The site on this target sets two chemical demands side by side. Part of it is a greasy helical patch of Met, Leu and Phe side chains, which calls for nonpolar, preferably aromatic partners. Around that patch lies a rim of Asp and Glu, and next to it a loop that exposes polar backbone groups. A binder has to bury hydrophobic surface in the middle while answering negative charge at the edges. The target is a DUF3828 domain-containing protein from Neisseriaceae, and the sequence shown may be one domain of it. The binder is a 64-residue helical minibinder. Structures and binding effects alike are computed, not measured; they are plausible, but they remain predictions.

Target sequence: MKKILMGATLALLSLTASAQDPLQSQKLQIVKKIYKNGGDMGVLLNYASRDLKSVFDEDERNTPEGEMGCIDYDVTIQGQDSNPKEIIHSLKTSVTSNGNVLVTFKNLGQRMKLIYVMKCHNGRCLVDDVLEKGKSFKQQVRQCIRG

Starting binder: SIERKLEALEKIYPKVKAAYLRYRALEEAGGDRRLYLEALAEYKRARFKLDFYIFYHGLKVEVD

Modelled complex:
């Protein structure tokens, strides 16, 4: 009974084929650019969808001159203050199974976890939202604007 | 228009300066830590608004 010896060659097909998102490299590069200097909401806006940009525009239109609006922190660093070297050295990024980007880092000794919601059209990806503990940044800002 | 944006800065900047001076005075006095931390937080929020407003509208202004 010596017919059951299957070669080890079949094991090579079992790896790893976590299906790579065909736009994974672009999505990661966008997020890496956002964090190149320790997190930059201005860079985020360069890669923001029209809908995400509209949240910033709506907040500005609904904020009386000289008053604080609903966006009063940098969503990329999760605050108004940072240690950029700490953020850069602790940064981890990966594409999730549903095509978003998971980002983790430490800032001022605190662990941050964000999901950048990616929206792609004709092979071009933009950031459509940021999830903070599972909550939509766009939705929270819009709710604040409405009162 | 650029004129409206500059008018907004004229309203934002004095608030940032006042918040800066208040937290610095509390820091120098060395007194109530809660008041100091509140003043510092107010300054940080005001400064964020100023810096982001300048960036968002593509303004070229120098801020200390």
């Amino acid at each position: 009974m010596k017919k059951i010896l299957m070669g080890a060659t079949l094991a090579l097909l079992s790896l790893t084929a976590s299906a790579q998102d065909p736009l994974q490299s672009q999505k990661l590069q966008i997020v890496k650019k956002i964090y190149k200097n320790g997190g930059d909401m201005g860079v985020l806006l360069n890669y923001a969808s029209r809908d995400l940009k509209s949240v910033f525009d709506e907040d500005e239109r609904n904020t009386p001159e000289g008053e604080m609006g609903c966006i009063d922190y940098d969503v990329t660093i999760q605050g108004q203050d940072s240690n950029p070297k700490e953020i850069i050295h602790s940064l981890k990024t990966s594409v999730t199974s549903n095509g978003n980007v998971l980002v983790t880092f430490k800032n001022l000794g605190q662990r941050m976890k964000l999901i950048y919601v990616m929206k792609c059209h004709n092979g071009r990806c933009l950031v459509d939202d940021v999830l903070e503990k599972g909550k939509s940044f766009k939705q929270q800002v819009r709710q604040c604007i409405r009162g | 228009s650029i004129e409206r944006k500059l008018e907004a800065l004229e309203k934002i900047y004095p608030k940032v300066k006042a918040a800066y001076l208040r937290y610095r005075a509390l820091e120098e006095a060395g007194g109530d830590r809660r008041l100091y931390l509140e003043a510092l937080a107010e300054y940080k929020r005001a400064r964020f608004k100023l810096d982001f407003y300048i960036f968002y509208h593509g303004l070229k202004v120098e801020v200390d």

On the target, Met41, Gly42, Leu45 and Phe56 form the greasy patch. Asp57, Glu60, Glu65, Glu67, Asp72, Asp74 and Asp81 supply the negative charge, and Gly66 to Gly69 belong to the exposed loop. In the starting binder, helix 1 meets the loop through Lys11 and Lys15, while helix 2 covers the patch with Phe48, Phe52, Phe55 and Tyr56. This design is the first incumbent, and each variant is compared with the incumbent of its moment.

## Trial 1: p.His57Ala

This mutation sits near the end of the binder's helix 2 and trims an imidazole ring to a methyl group. The variant is predicted to bind worse, so the starting design stays the incumbent. Before the change, His57 only grazes the target's Glu60; afterwards, the model gives no reliable placement for Ala57. Losing a polar ring beside an acid may contribute, but so light a contact does not fully explain the result.

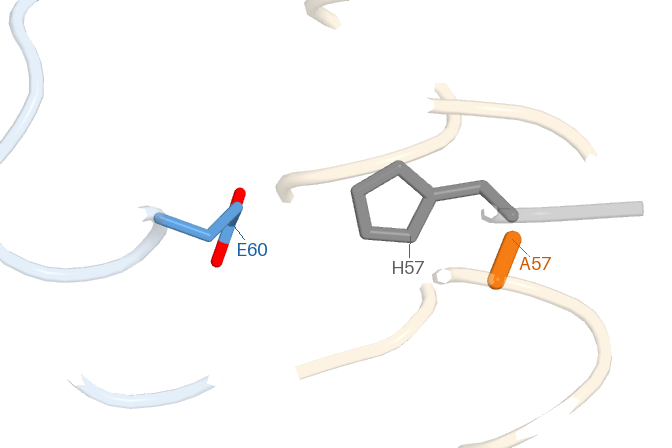
Close-up of p.His57Ala beside the target's Glu60, with the old side chain in gray, the new one in orange and the target in blue. In every panel, a dashed line is a polar contact in that particular model; a bond that most other predictions lack is treated as absent in the text.

## Trial 2: p.Phe48Tyr

Binder residue 48, in the middle of helix 2, gains a hydroxyl group on its ring. The mutation is predicted to impair binding and is not kept. In the incumbent, Phe48 lies against the target's Met41, Asp72, Tyr73, Asp74 and Gln80. Tyr48 has no dependable modelled position, so its contacts cannot be read. A likely reason is that the added hydroxyl is poorly accommodated where a purely nonpolar ring had been packed.

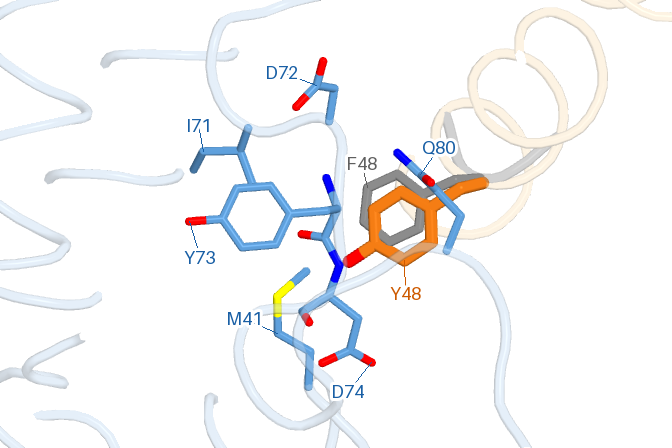
Close-up of p.Phe48Tyr, laid onto the earlier design's pose, with the target's Met41, Ile71, Asp72, Tyr73, Asp74 and Gln80.

## Trial 3: p.Arg45Glu

On helix 2 of the binder, a positive side chain becomes a negative one. The variant comes out behind in the prediction, and Arg45 is retained. That arginine makes only light contact with the target's Met68, Asp72 and Gln80, and the model does not place Glu45 with confidence. Charge offers the simplest inference: a glutamate near Asp72 would set like against like.

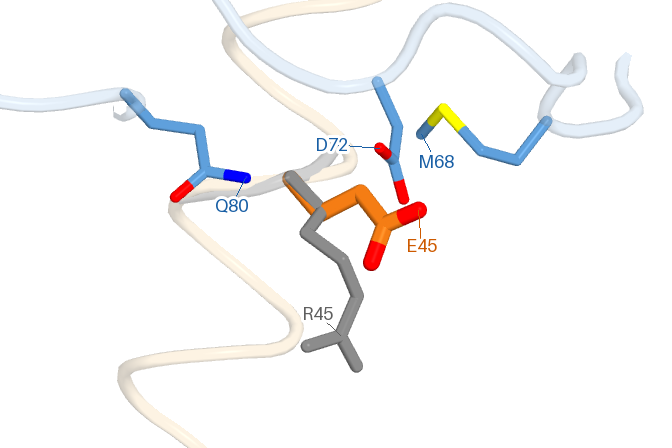
Close-up of p.Arg45Glu, laid onto the earlier design's pose, with the target's Met68, Asp72 and Gln80.

## Trial 4: p.Tyr53Trp

Here a larger aromatic side chain replaces the tyrosine at binder position 53, on helix 2. The mutation is predicted to be damaging, and the incumbent is unchanged. Tyr53 rests against the target's Glu60, whereas Trp53 cannot be confidently positioned. The bulkier ring may simply fit less well here, though the contacts do not settle the matter.

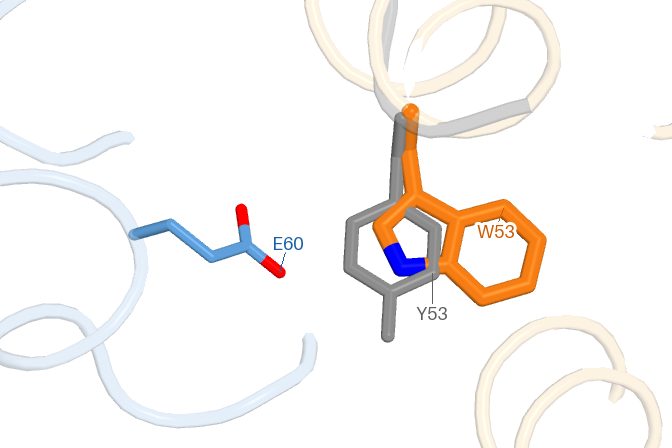
Close-up of p.Tyr53Trp with the target's Glu60.

## Trial 5: p.Tyr56Phe

This mutation removes one hydroxyl group from the binder's helix 2 and keeps the ring. It is predicted to destabilize the complex, so Tyr56 stays. The tyrosine does two jobs: it packs against the target's Leu45, Phe56 and Glu60, and it hydrogen-bonds to both the backbone and the side chain of Asp57. The pose of Phe56 on the binder is uncertain, but phenylalanine cannot make those side-chain hydrogen bonds, which probably accounts for the loss.

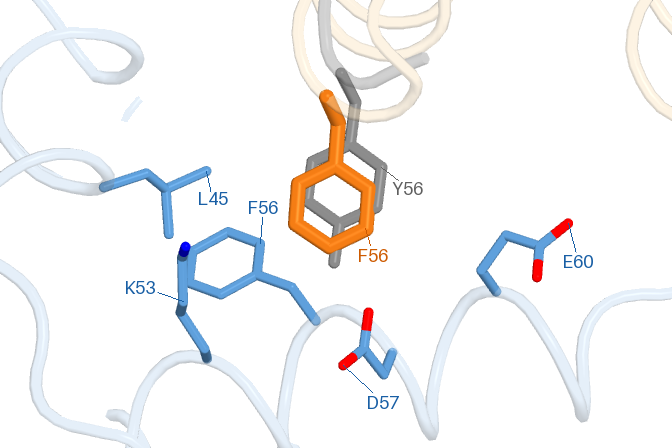
Close-up of p.Tyr56Phe with the target's Leu45, Lys53, Phe56, Asp57 and Glu60.

## Trial 6: p.Asp51His

Binder residue 51 is on helix 2 but has no steady contact with the target, either as Asp or as His. Even so, the variant is predicted to bind better and becomes the incumbent, carrying His51 forward. The visible changes are at its neighbors: the binder's Arg45 now packs on Asp72 and forms a salt bridge with it, and Arg47 forms one with Asp81. Removing a negative charge from a binder that faces an acidic surface may help, but this effect is indirect.

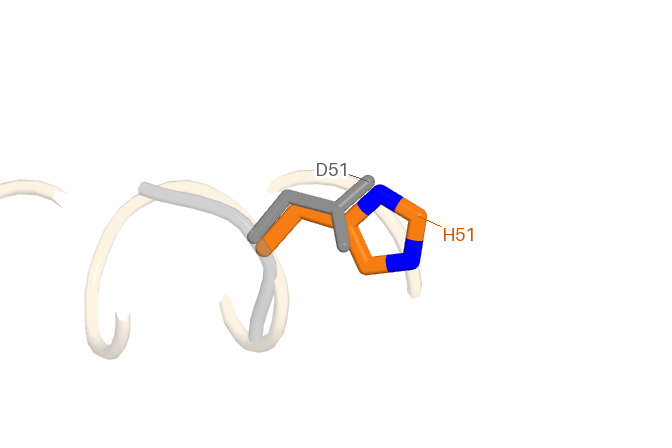
Close-up of p.Asp51His, with no target residue close enough to be drawn.

## Trial 7: p.Glu7Arg

On helix 1, the binder's Glu7 sits close to the target's Glu65, and the mutation reverses its charge. The change is predicted to be advantageous, so Arg7 joins His51 in the new incumbent. A like-charge clash gives way to a salt bridge with Glu65, the probable source of the gain. It has a cost elsewhere: Lys15 no longer packs on Gly66, Lys49 gives up a salt bridge with Glu60, and Tyr53 loses its packing on Glu60.

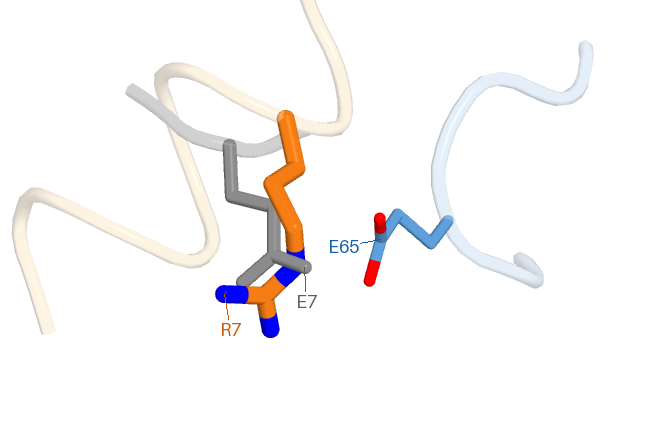
Close-up of p.Glu7Arg with the target's Glu65.

## Trial 8: p.Lys11Ala

One helical turn further along helix 1, this mutation cuts a long basic side chain back to a methyl group. The prediction puts the variant behind, and Lys11 remains. The lysine packs on the target's Glu65 and forms a salt bridge with it; Ala11 merely brushes Gly66. Loss of that charge pairing is the likely reason, and the neighboring Arg7 evidently does not make up for it.

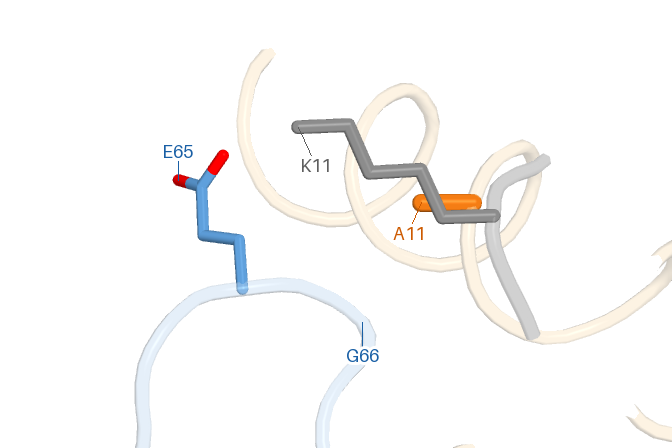
Close-up of p.Lys11Ala with the target's Glu65 and Gly66.

## Trial 9: p.Phe52Trp

Binder residue 52 faces the greasy patch from helix 2, and here its ring grows larger. The variant is predicted to improve binding and becomes the incumbent, with Trp52 added to His51 and Arg7. Phe52 packs against the target's Met41, Leu45 and Phe56; Trp52 keeps all three and reaches Gly42 as well. More buried aromatic surface is a reasonable explanation, and it seems to outweigh the loss of His57's packing on Glu60.

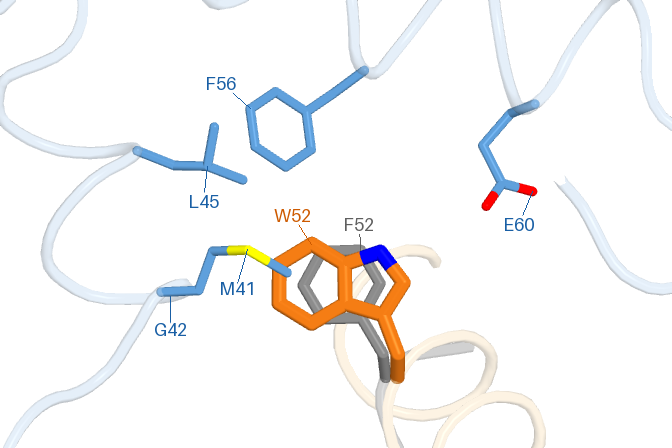
Close-up of p.Phe52Trp with the target's Met41, Gly42, Leu45, Phe56 and Glu60.

## Trial 10: p.Lys15His + p.Lys44His + p.Phe48Tyr

Two lysines, one on each binder helix, become histidines, while Phe48 again becomes tyrosine. The combination is predicted to bind far worse, and none of it is kept. In the incumbent, Lys15 hydrogen-bonds to the backbone of the target's Gly66 and pairs with Glu67; Lys44 packs on Gln80 and Asp81 and forms a salt bridge with Asp81; Phe48 retains its earlier packing. None of the three replacements is placed reliably. Phe48Tyr was unfavorable alone in an earlier background, and histidine is shorter than lysine and less reliably charged, but the share of each lysine cannot be separated.

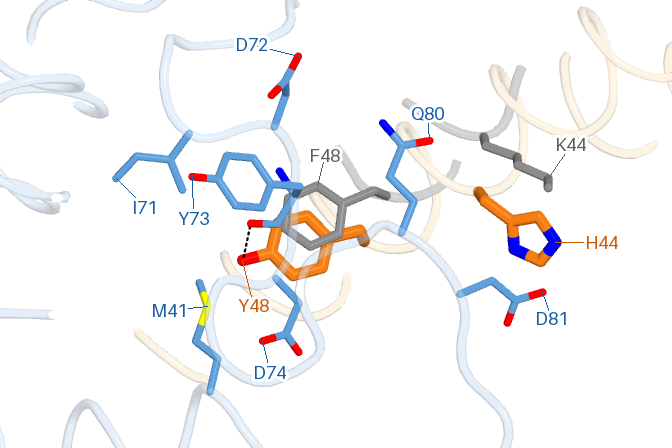
Close-up of p.Phe48Tyr and p.Lys44His with the target's Met41, Ile71, Asp72, Tyr73, Asp74, Gln80 and Asp81.

## Trial 11: p.Ala46Gly

This small mutation on helix 2 removes a single methyl group. It is predicted to be tolerated, with binding about the same, and the incumbent keeps Ala46. Both residues touch the target's Met68 only lightly, so there is little at this position for the change to disturb.

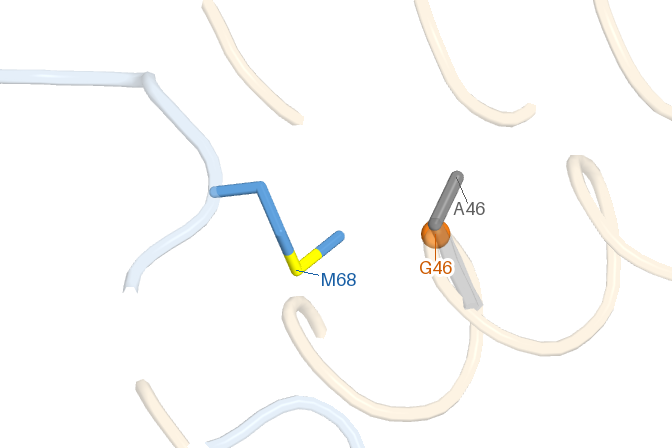
Close-up of p.Ala46Gly with the target's Met68.

## Trial 12: p.Arg45Lys

Position 45 changes again, this time from one basic side chain to another. The prediction shows essentially no difference, and Arg45 stays in the incumbent. Either residue packs on the target's Asp72 and forms a salt bridge with it. Together with the poor showing of Glu45, this suggests that positive charge matters more here than the exact shape of the side chain.

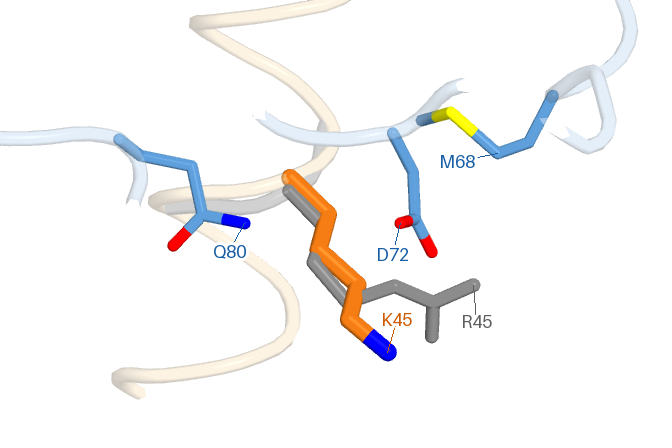
Close-up of p.Arg45Lys with the target's Met68, Asp72 and Gln80.

## Trial 13: p.Ala8Gly + p.Ile12Met + p.Lys49Arg

Two mutations on helix 1 are combined with one on helix 2. The variant comes out ahead in the prediction, and all three changes enter the incumbent. Gly8 grazes the target's Glu65 and Gly66 just as Ala8 does, and Met12 packs on Gly66 as Ile12 did. The clearest difference is at position 49: Arg49 keeps the hydrogen bond to the backbone of Glu67 and the packing on Met68, and adds a salt bridge with Glu60. That extra charge pairing may well contribute, but this trial cannot assign the credit.

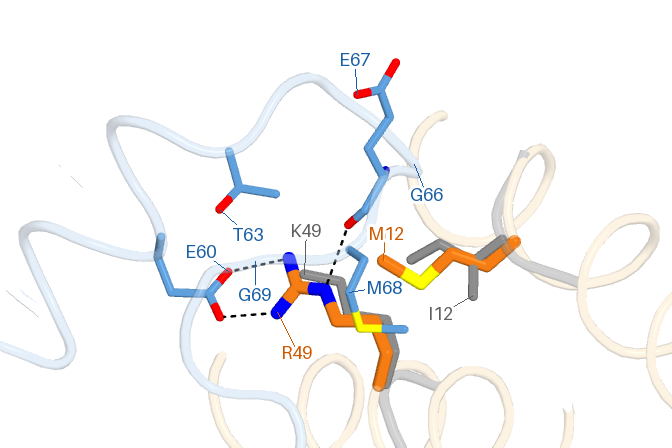
Close-up of p.Lys49Arg and p.Ile12Met with the target's Glu60, Thr63, Gly66, Glu67, Met68 and Gly69.

## Trial 14: p.Gly8Ala

This variant restores alanine at position 8 and leaves Met12 and Arg49 in place. Predicted binding is about the same, so the incumbent keeps Gly8. Ala8 packs on the target's Glu65, where Gly8 only skims Glu65 and Gly66, yet that fuller contact brings no clear benefit. In this background, the choice between glycine and alanine appears to matter little.

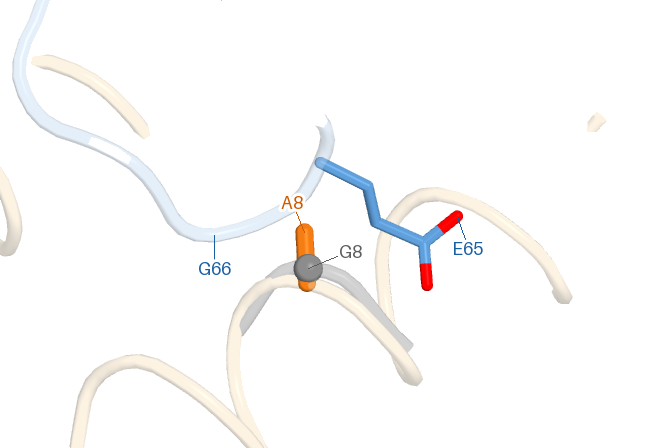
Close-up of p.Gly8Ala with the target's Glu65 and Gly66.

## Trial 15: p.Leu21Glu

Far along helix 1, a nonpolar side chain becomes an acidic one. The mutation is predicted to be neutral for binding, and Leu21 is retained. Neither residue has a steady contact with the target, which fits the lack of effect.

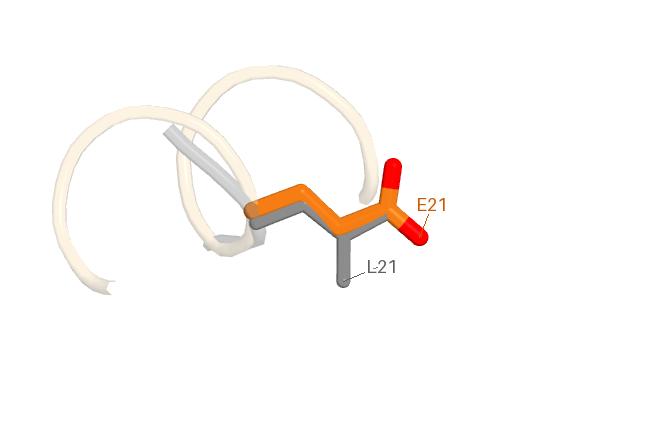
Close-up of p.Leu21Glu, with no target residue close enough to be drawn.

## Trial 16: p.Lys11Ala + p.Arg49Lys + p.Tyr56Arg

This variant changes three contact positions at once, one on helix 1 and two on helix 2. It is predicted to impair binding severely, and the incumbent stands. Ala11 loses the packing and salt bridge with the target's Glu65. Lys49 lacks the salt bridge with Glu60, though it still packs on Met68 and hydrogen-bonds to that residue's backbone. Arg56 gains salt bridges with Asp57 and Glu60 but gives up the hydrogen bonds to Asp57 and the packing on Phe56, and Lys44 no longer packs on Asp81. New charge pairs apparently do not repay what is lost, although the three contributions cannot be told apart.

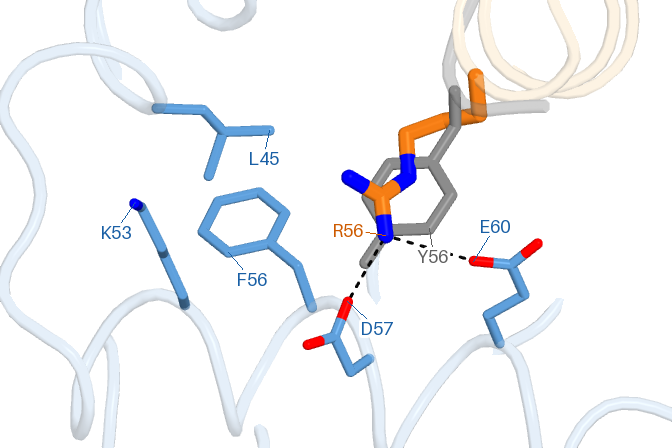
Close-up of p.Tyr56Arg with the target's Leu45, Lys53, Phe56, Asp57 and Glu60.

## The best design and what the site wants

The best design overall is the variant from Trial 13, which carries Glu7Arg, Ala8Gly, Ile12Met, Lys49Arg, Asp51His and Phe52Trp. It is predicted to bind far better than the starting design, with a confidently modelled interface.

Final binder: SIERKLRGLEKMYPKVKAAYLRYRALEEAGGDRRLYLEALAEYKRARFRLHWYIFYHGLKVEVD

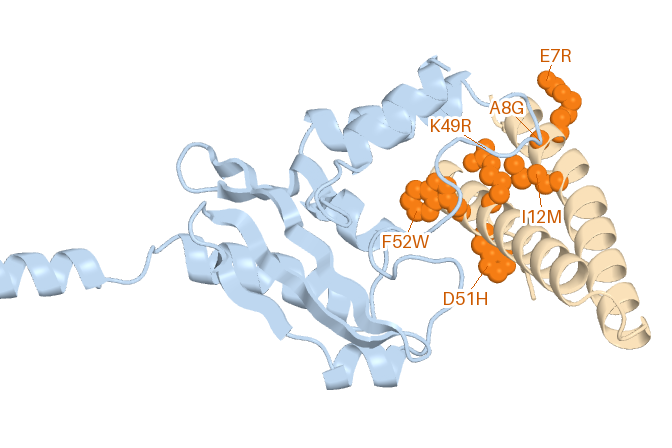
The whole final complex, with the target in pale blue, the binder in pale orange and the side chains that differ from the start as orange spheres.

The predictions favor a binder with an aromatic core and a basic rim. At the core, position 52 does best with a large nonpolar ring, Trp over Phe. Position 48 favors Phe over Tyr, and position 56 favors Tyr, whose ring and hydroxyl both appear useful. Bigger is not always better: at position 53, Tyr is preferred to Trp.

Around the core, positive charge suits the target's acids. Arg7 and Lys11 both answer Glu65, and either Arg or Lys at position 45 can pair with Asp72. Lys15 and Lys44 also make fitting contacts with the loop and Asp81, but their replacement was tried only alongside other changes. The same caution applies to Arg49 and Met12, which arrived together. His57 seems worth keeping, for reasons the contacts only partly explain.

What to avoid is acidic side chains facing the acidic rim, as at positions 7 and 45, and perhaps nearby as at 51. Trading a well-packed aromatic residue for charge also looks risky. Positions 8, 21 and 46 appear more permissive to the changes tried, so they offer less leverage on predicted binding.